Our target was protein C10 from Alexandrium catenella, or possibly one domain of it. The site was a largely helical surface, rich in methionine and interspersed with polar side chains.

The target sequence: MAAAAPPQLTKDQAKECLTTAVALFEKAENKQKLSDIVAECNKVEDPMQQQMLKMTKLIPEASSMLGSELEKYGFTKDSLMMGMMQVNMLSMGDDEMQAQCKRVMSFLSGNFDA

The starting binder, a nanobody numbered sequentially along its chain: QVQLVESGGGLVQAGGSLRLSCTASGRTFSDYNTAWFRQAPGKERDRVSAINADGSYTWYHDSVKGRFTISRDNAKNTVYLQMNSLKPEDTAVYYCAARAFSGGLVVVGDTYWGQGTQVTVSS

In silico complex, binder last:
């Protein structure tokens, strides 16, 4: 088949991915950039439009921040969701990875508390 | 919150087949990534196969590729593992695990485990 199958991560690769992603999103400049996007989205009063705007603005920005790290494992900026799905599956049975997954998901949904 | 019940285990001779089932109660499987694990005595629990919520992505450990097939029937809240060409080294307790992954990346929940079902492959 000419079309590439999605890469299949090992558990160790998934853990490395998660650790790197959390570290990148926790950097002050990156967290601020995502927070600024959320603040702009929050100006929209209609809750459904606000949530849609967050989904369409945060995911591409987060994918851009992760860029070359995803490429290291064969993912592209456009396949962030597939990578996160695999990491979710591989984190089963590992408490640290599960916590890291939740932290990443918080950032990607615009929730910086935690 | 979700309760998982495995079934379909048993004693089978080498070369035989079994189909394991994992049925969810309390909530639907359509929001869950699901995996089969196995643990032989004295060994760590190993991931055998996995399937995402809508069934579009499957994963297999190299040791079972070509012999095992994972599938799901969300209308029945059930995930299956068809195990063919069984070998004595497949002997283990098989566990179903599920973790919520709904609406893309918005919801990620705890991992739930079934009680396990014994598979014994005699030579």
């Amino acid at each position: 088949m000419a079309a590439a199958a999605p890469p299949q991560l090992t558990k160790d690769q998934a853990k490395e991915c998660l650790t790197t992603a959390v570290a990148l999103f926790e950097k002050a400049e990156n967290k601020q950039k995502l927070s600024d996007i959320v603040a702009e989205c929050n100006k929209v009063e209609d809750p459904m439009q606000q949530q849609m705007l967050k989904m369409t603005k945060l995911i591409p920005e987060a994918s851009s921040m992760l860029g070359s790290e995803l490429e290291k494992y064969g993912f592209t900026k456009d396949s962030l969701m597939m990578g996160m799905m695999q990491v979710n599956m591989l984190s089963m049975g590992d408490d640290e990875m599960q916590a890291q997954c939740k932290r990443v998901m918080s950032f990607l949904s615009g929730n910086f508390d935690a | 919150q979700v309760q998982l019940v495995e079934s379909g285990g048993g004693l089978v001779q080498a070369g035989g087949s079994l189909r394991l089932s994992c049925t969810a109660s309390g909530r639907t499987f359509s929001d869950y990534n699901t995996a089969w694990f196995r643990q032989a005595p004295g060994k760590e629990r190993d991931r055998v196969s996995a399937i995402n919520a809508d069934g579009s992505y499957t994963w297999y450990h190299d040791s079972v590729k070509g012999r095992f097939t994972i599938s799901r029937d969300n209308a029945k809240n059930t995930v299956y593992l068809q195990m063919n060409s069984l070998k004595p080294e497949d002997t283990a307790v098989y566990y179903c695990a599920a973790r919520a992954f709904s609406g893309g990346l918005v919801v990620v929940g705890d991992t739930y485990w079934g009680q396990g079902t014994q598979v014994t492959v005699s030579s």

Every structure and binding outcome here came from computation, and nothing was measured. Each mutant was built on the best design so far, the incumbent. Substitutions were always in the binder, and the residues they touched were the target's.

We began with Thr34 to Met in CDR1, Tyr57 to Thr in CDR2 and Phe101 to Arg in CDR3. Thr34 had grazed Met92, Tyr57 had covered Met85, Gln86 and Met89, and Phe101 had rested on Met84, Met85 and Asn88. This form was predicted to perform far worse than the incumbent. No reliable pose emerged, plausibly because two rings had left the methionine surface together.

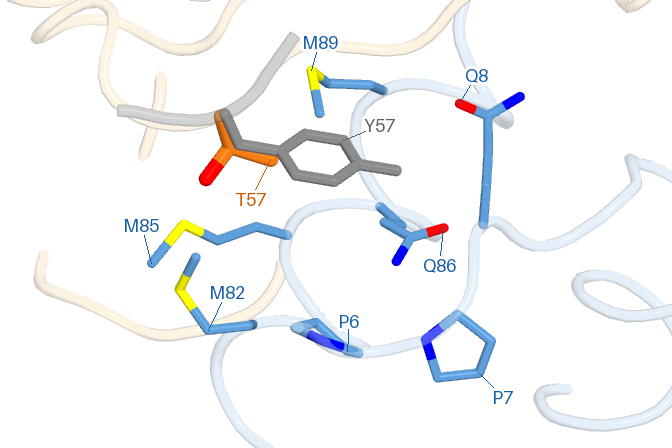
Tyr57 to Thr near Met85, Gln86 and Met89, with old side chains gray, new ones orange and target residues blue. These views use one predicted model apiece and draw its polar contacts as dashes; the text follows the consensus of the predictions, so the two can differ.

Consider Tyr57 to Phe with Leu105 to Gly in CDR3. The tyrosine had hydrogen-bonded to Gln86, and the leucine had contacted the target's Met81, Met105 and Leu108. Predicted affinity was essentially neither raised nor lowered. Phenylalanine kept the ring's packing and added Gln8, while glycine only skimmed the surface. Apparently neither hydroxyl nor leucine was essential, and the incumbent stayed.

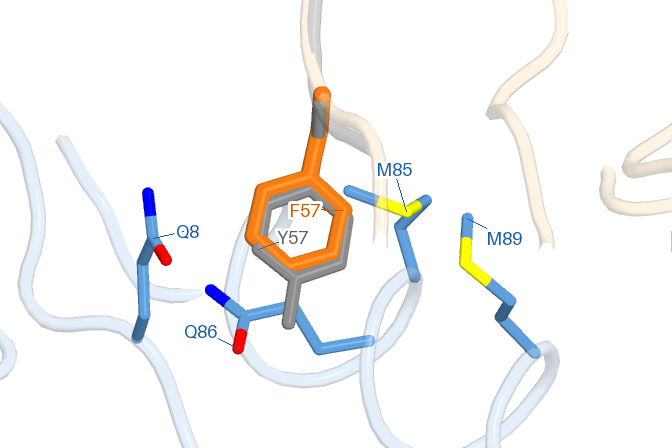
Tyr57 to Phe near Gln8, Met85, Gln86 and Met89, with the old binder overlaid on the new pose.

Next came Ala50 to Lys in CDR2 and Val108 to Ala in CDR3, which had lightly touched Met89 and Lys102, respectively. In the model, this mutant engaged the target far less strongly. It had no dependable pose, perhaps because a long, charged lysine did not fit beside Met89.

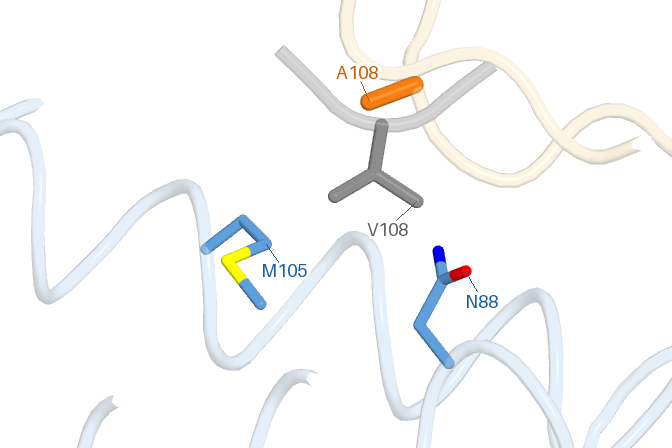
Val108 to Ala near Asn88 and Met105, overlaid on the earlier design's pose.

Another mutant combined Asn52 to Ser in CDR2, Tyr57 to Phe, and Gly104 to Arg in CDR3. Asn52 had contacted Met85 and Met89, Tyr57 those two and Gln86, and Gly104 had brushed Met81. Computed affinity increased, making this the incumbent. Ser52 kept Met85, Phe57 reached Met82, and Arg104 grazed Met55. The binder's Asn33 gained a hydrogen bond to the Met85 backbone, and its Ala35 settled against Met92. That suggested closer seating, though no single substitution could be credited.

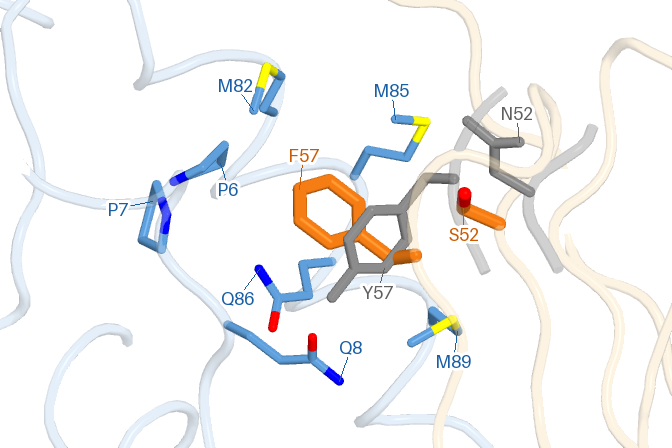
Tyr57 to Phe and Asn52 to Ser near Met82, Met85, Gln86 and Met89.

Arg99 to Ala changed a CDR3 residue that had hydrogen-bonded to Ser91 and lain against Met92 and Gln98. Modeling suggested that the binder lost affinity. Alanine kept only Met92, so the position probably benefited from a side chain able to hydrogen-bond.

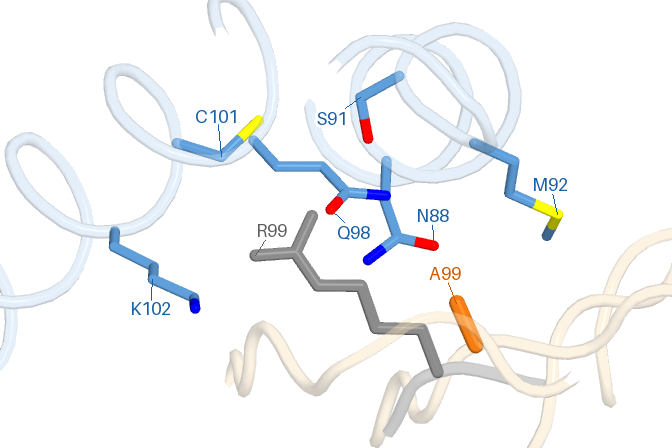
Arg99 to Ala near Ser91, Met92 and Gln98.

Then came Asn33 to Tyr in CDR1, with Ile51 to Arg and Phe57 to Tyr in CDR2. Asn33 had hydrogen-bonded to Asn88 and the Met85 backbone, Ile51 had grazed Met89, and Phe57 had covered Met82, Gln86 and Met89. The prediction flagged affinity as sharply down, with no credible pose. Tyrosine had been tolerated at 57 before, which pointed toward the added bulk at 33 or 51.

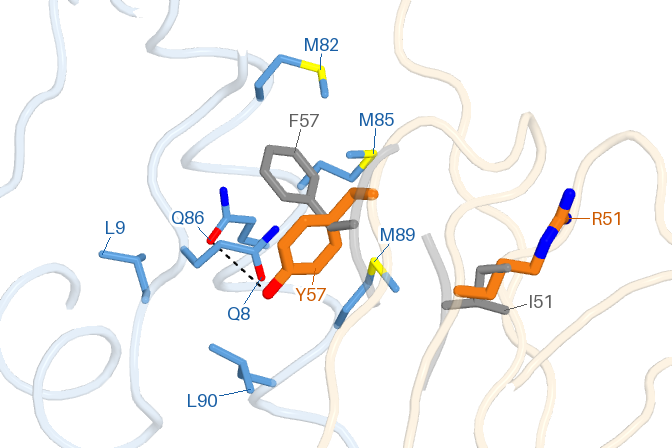
Phe57 to Tyr and Ile51 to Arg near Met82, Gln86 and Met89.

Ala35 to Arg in CDR1 was paired with Leu105 to Ile. The alanine had sat against Met92, and the leucine by now against Gln51. This form was expected to perform far worse than the incumbent. No pose was trustworthy, and arginine had probably overfilled a space suited to a methyl group.

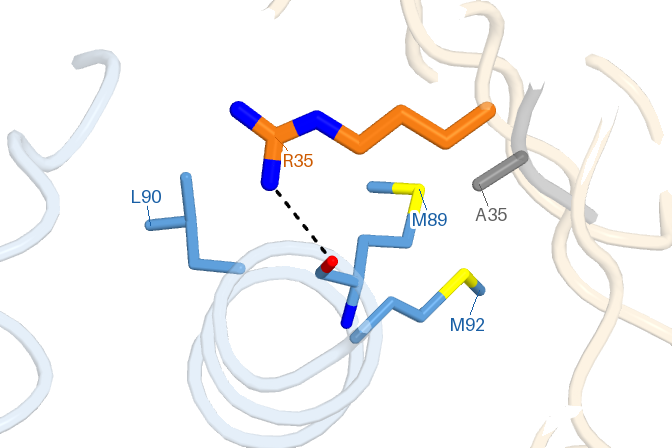
Ala35 to Arg near Met89, Leu90 and Met92.

Take Ala35 to Ser with Arg104 to Ser, where the old residues had contacted Met92 and, faintly, Met55. Predicted affinity was lowered. Ser35 only brushed Met89 and Met92, and Ser104 made no lasting contact. A hydroxyl may have suited the nonpolar spot at 35 less well than alanine.

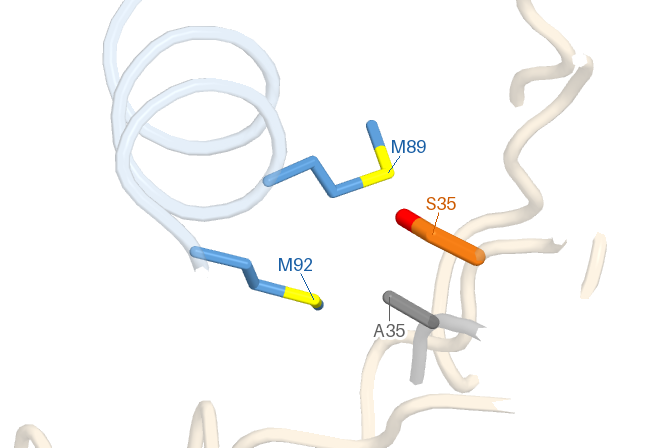
Ala35 to Ser near Met89 and Met92.

Within CDR3, Phe101 to Met came with Gly103 to Glu and Val108 to Ile. Phe101 had spanned Met84, Met85, Asn88 and Met105, Gly103 had skimmed Met55 and Met81, and Val108 had contacted Met105. The mutant was modeled as engaging less strongly. Isoleucine added the target's Cys101 and glutamate grazed Met81, but methionine lost Met105. A flexible chain perhaps filled this patch less well than a ring.

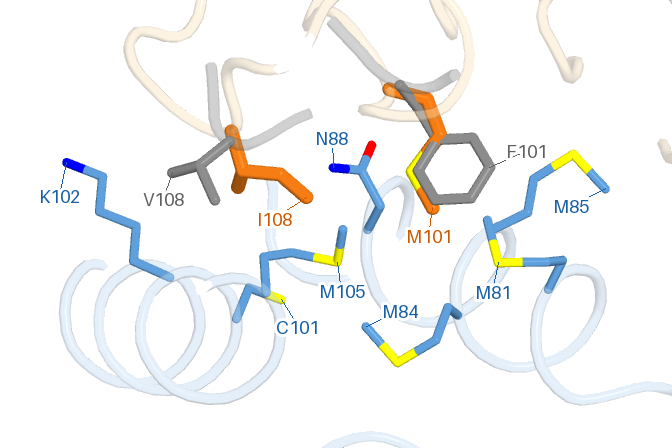
Phe101 to Met and Val108 to Ile near Met84, Met85, Asn88, Cys101 and Met105.

Thr34 to Met then appeared alone, at a position that had just grazed Met92. Computed affinity increased, and this became the incumbent. Methionine made no closer contact, but the binder's Arg47 gained a hydrogen bond to the Met89 backbone, and its Arg99 one to Gln98. The benefit was probably indirect, perhaps through packing within the nanobody.

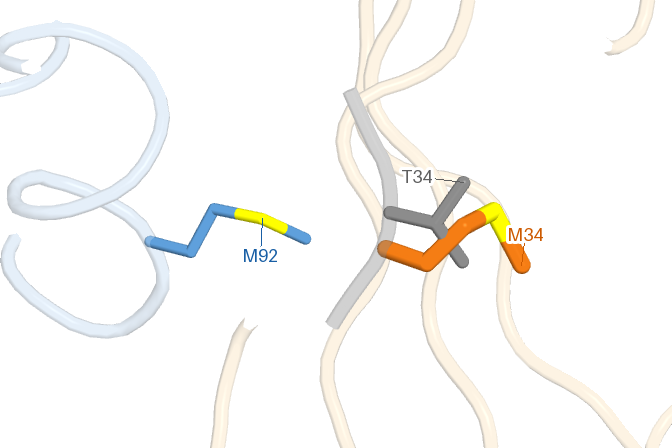
Thr34 to Met near Met92.

Phe57 to Gln was combined with Ala98 to Gly and Ser102 to Asn in CDR3. The ring had covered Pro6, Met82, Met85, Gln86 and Met89, while Ala98 had brushed Met92 and Ser102 had brushed Met105. Modeling suggested a large loss of affinity. Gly98 still grazed Met92, Asn102 lost contact, and glutamine kept only Met82. Its new backbone hydrogen bond there seemed a poor exchange for broad aromatic packing.

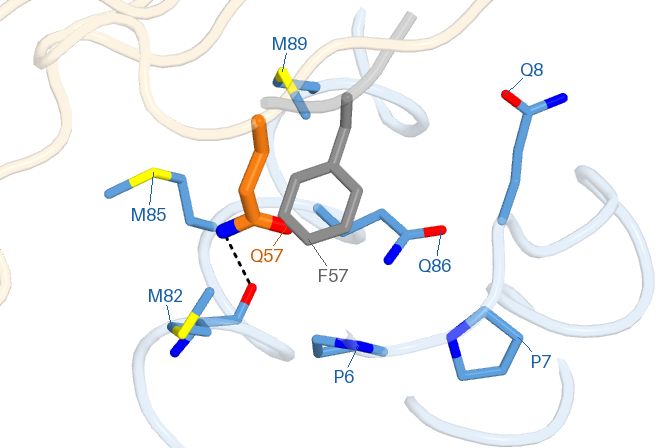
Phe57 to Gln near Pro6, Met82, Met85, Gln86 and Met89.

Ala35 to Ile came with Asp54 to Leu and Ser56 to Gly in CDR2. Ala35 had contacted Met92, Asp54 had contacted Met85, and Ser56 had skimmed Gln8, Met82 and Met85. Predicted affinity was marked far down. Isoleucine still met Met92, but both CDR2 positions disengaged, and the binder's Asn33 and Arg47 each lost a backbone hydrogen bond. Extra bulk at 35 may have disturbed the seating.

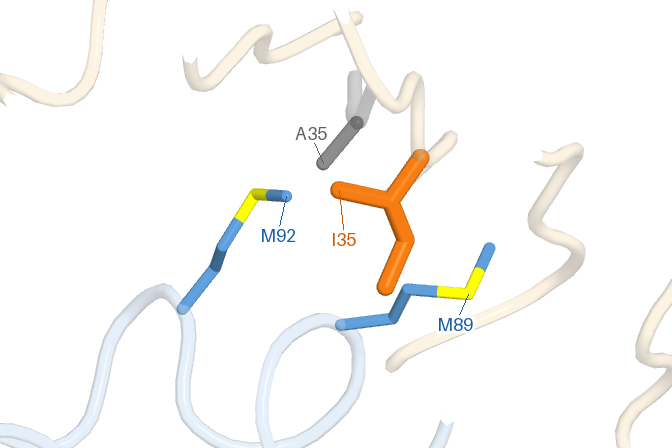
Ala35 to Ile near Met89 and Met92.

Ala100 to Leu and Val107 to Glu altered CDR3 residues that had lightly touched Asn88 and Met105, respectively. This form was predicted to perform better, and became the incumbent. Both contacts stayed faint. The binder's Arg47 no longer sat near the like-charged Lys11 of the target, but the contacts offered no clear explanation.

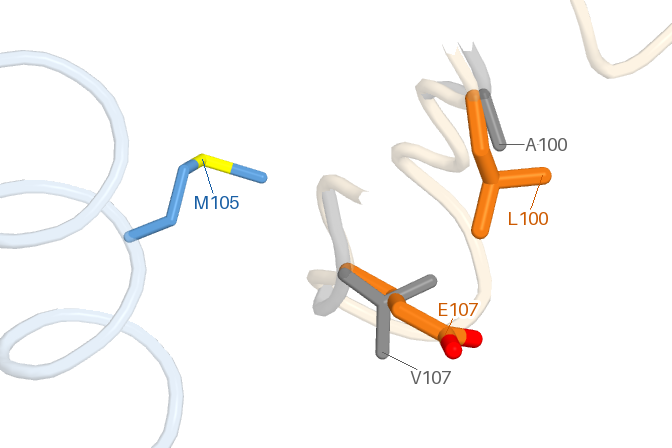
Val107 to Glu and Ala100 to Leu, with the target's Met105.

Now consider Ser56 to Arg, Phe101 to Met and Glu107 to Met. Ser56 had brushed Met82 and Met85, and Glu107 had brushed Met105. Phe101 had spanned Met81, Met84, Met85, Asn88 and Met105. Expected affinity was greatly lowered. Arginine packed against Met82, but position 107 lost contact and position 101 gave up Met81 and Met105, again suggesting that the ring mattered.

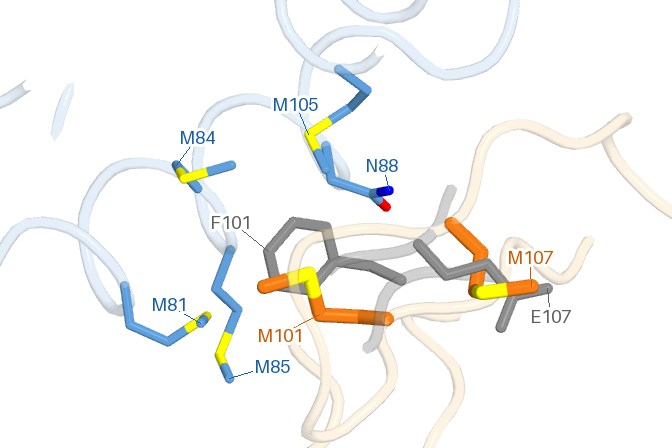
Phe101 to Met and Glu107 to Met near Met81, Met84, Met85 and Met105.

Arg99 to Ser replaced a residue that had hydrogen-bonded to Ser91 and Gln98, contacted Met92 and sat near the like-charged Lys102. The mutant was modeled as engaging about as strongly as the incumbent, which stayed. Serine kept Met92 and hydrogen-bonded to Asn88. That bond, which alanine could not offer, and relief from repulsion may have offset the losses.

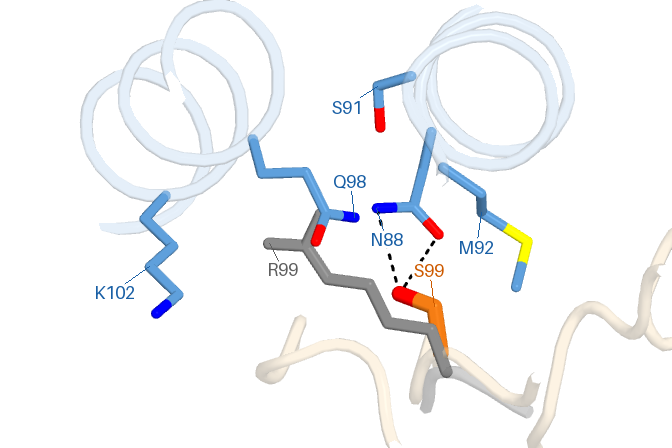
Arg99 to Ser near Asn88, Ser91, Met92, Gln98 and Lys102.

Ala50 to Arg, on its own, changed a residue nestled against Met89. Computed affinity decreased steeply, and no convincing pose remained. As with lysine, a long, charged side chain probably could not be accommodated.

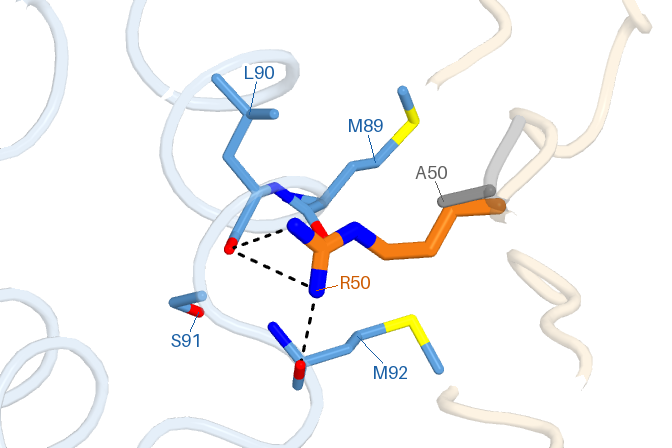
Ala50 to Arg near Met89, Leu90 and Met92.

Ser56 to Asn was joined by Leu100 to His and Phe101 to His. Ser56 had skimmed Met82 and Met85, Leu100 had grazed Asn88, and Phe101 had filled its methionine patch. Modeling suggested that the binder lost much of its affinity. The pose shifted, Asn56 and His100 made no stable contact, and His101 merely brushed Met85. A smaller, polar ring seemed ill suited to so oily a surface.

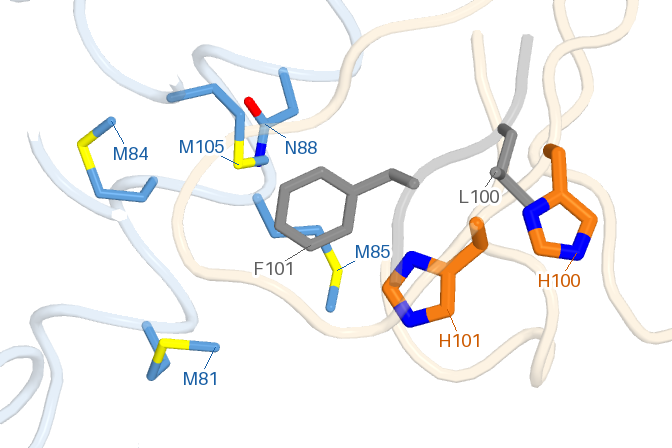
Phe101 to His and Leu100 to His near Met81, Met84, Met85, Asn88 and Met105.

The overall best design therefore carried Thr34 to Met, Asn52 to Ser, Tyr57 to Phe, Ala100 to Leu, Gly104 to Arg and Val107 to Glu. It was predicted to bind far better than the start, with a confidently modeled interface.

Its sequence: QVQLVESGGGLVQAGGSLRLSCTASGRTFSDYNMAWFRQAPGKERDRVSAISADGSFTWYHDSVKGRFTISRDNAKNTVYLQMNSLKPEDTAVYYCAARLFSGRLVEVGDTYWGQGTQVTVSS

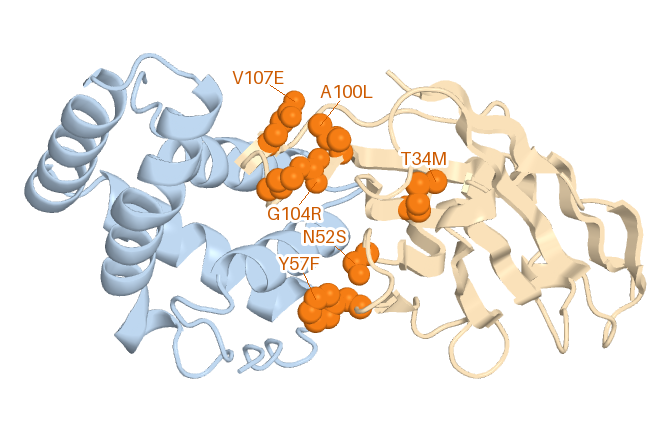
The final complex, with the target pale blue, the binder pale orange and the changed side chains as orange spheres.

So what did this target want? The predictions favored hydrophobic rings at binder positions 57 and 101, spread over the methionines, and small alanines at 35 and 50, against the target's Met92 and Met89. In the binder's framework, Phe37 also covered Met92. Polar anchors completed the interface: the binder's Asn33 bonded to Asn88, its Arg47 to the backbone around Leu90, and its Asp110 formed a salt bridge with Lys102. Position 99 did better with a hydrogen-bonding arginine or serine than with alanine, and methionine helped at 34.

The predictions argued against long, charged side chains at 50 and, with less certainty because other substitutions came along, against bulk at 33, bulk or polarity at 35, nonaromatic residues at 57, and replacing the phenylalanine at 101.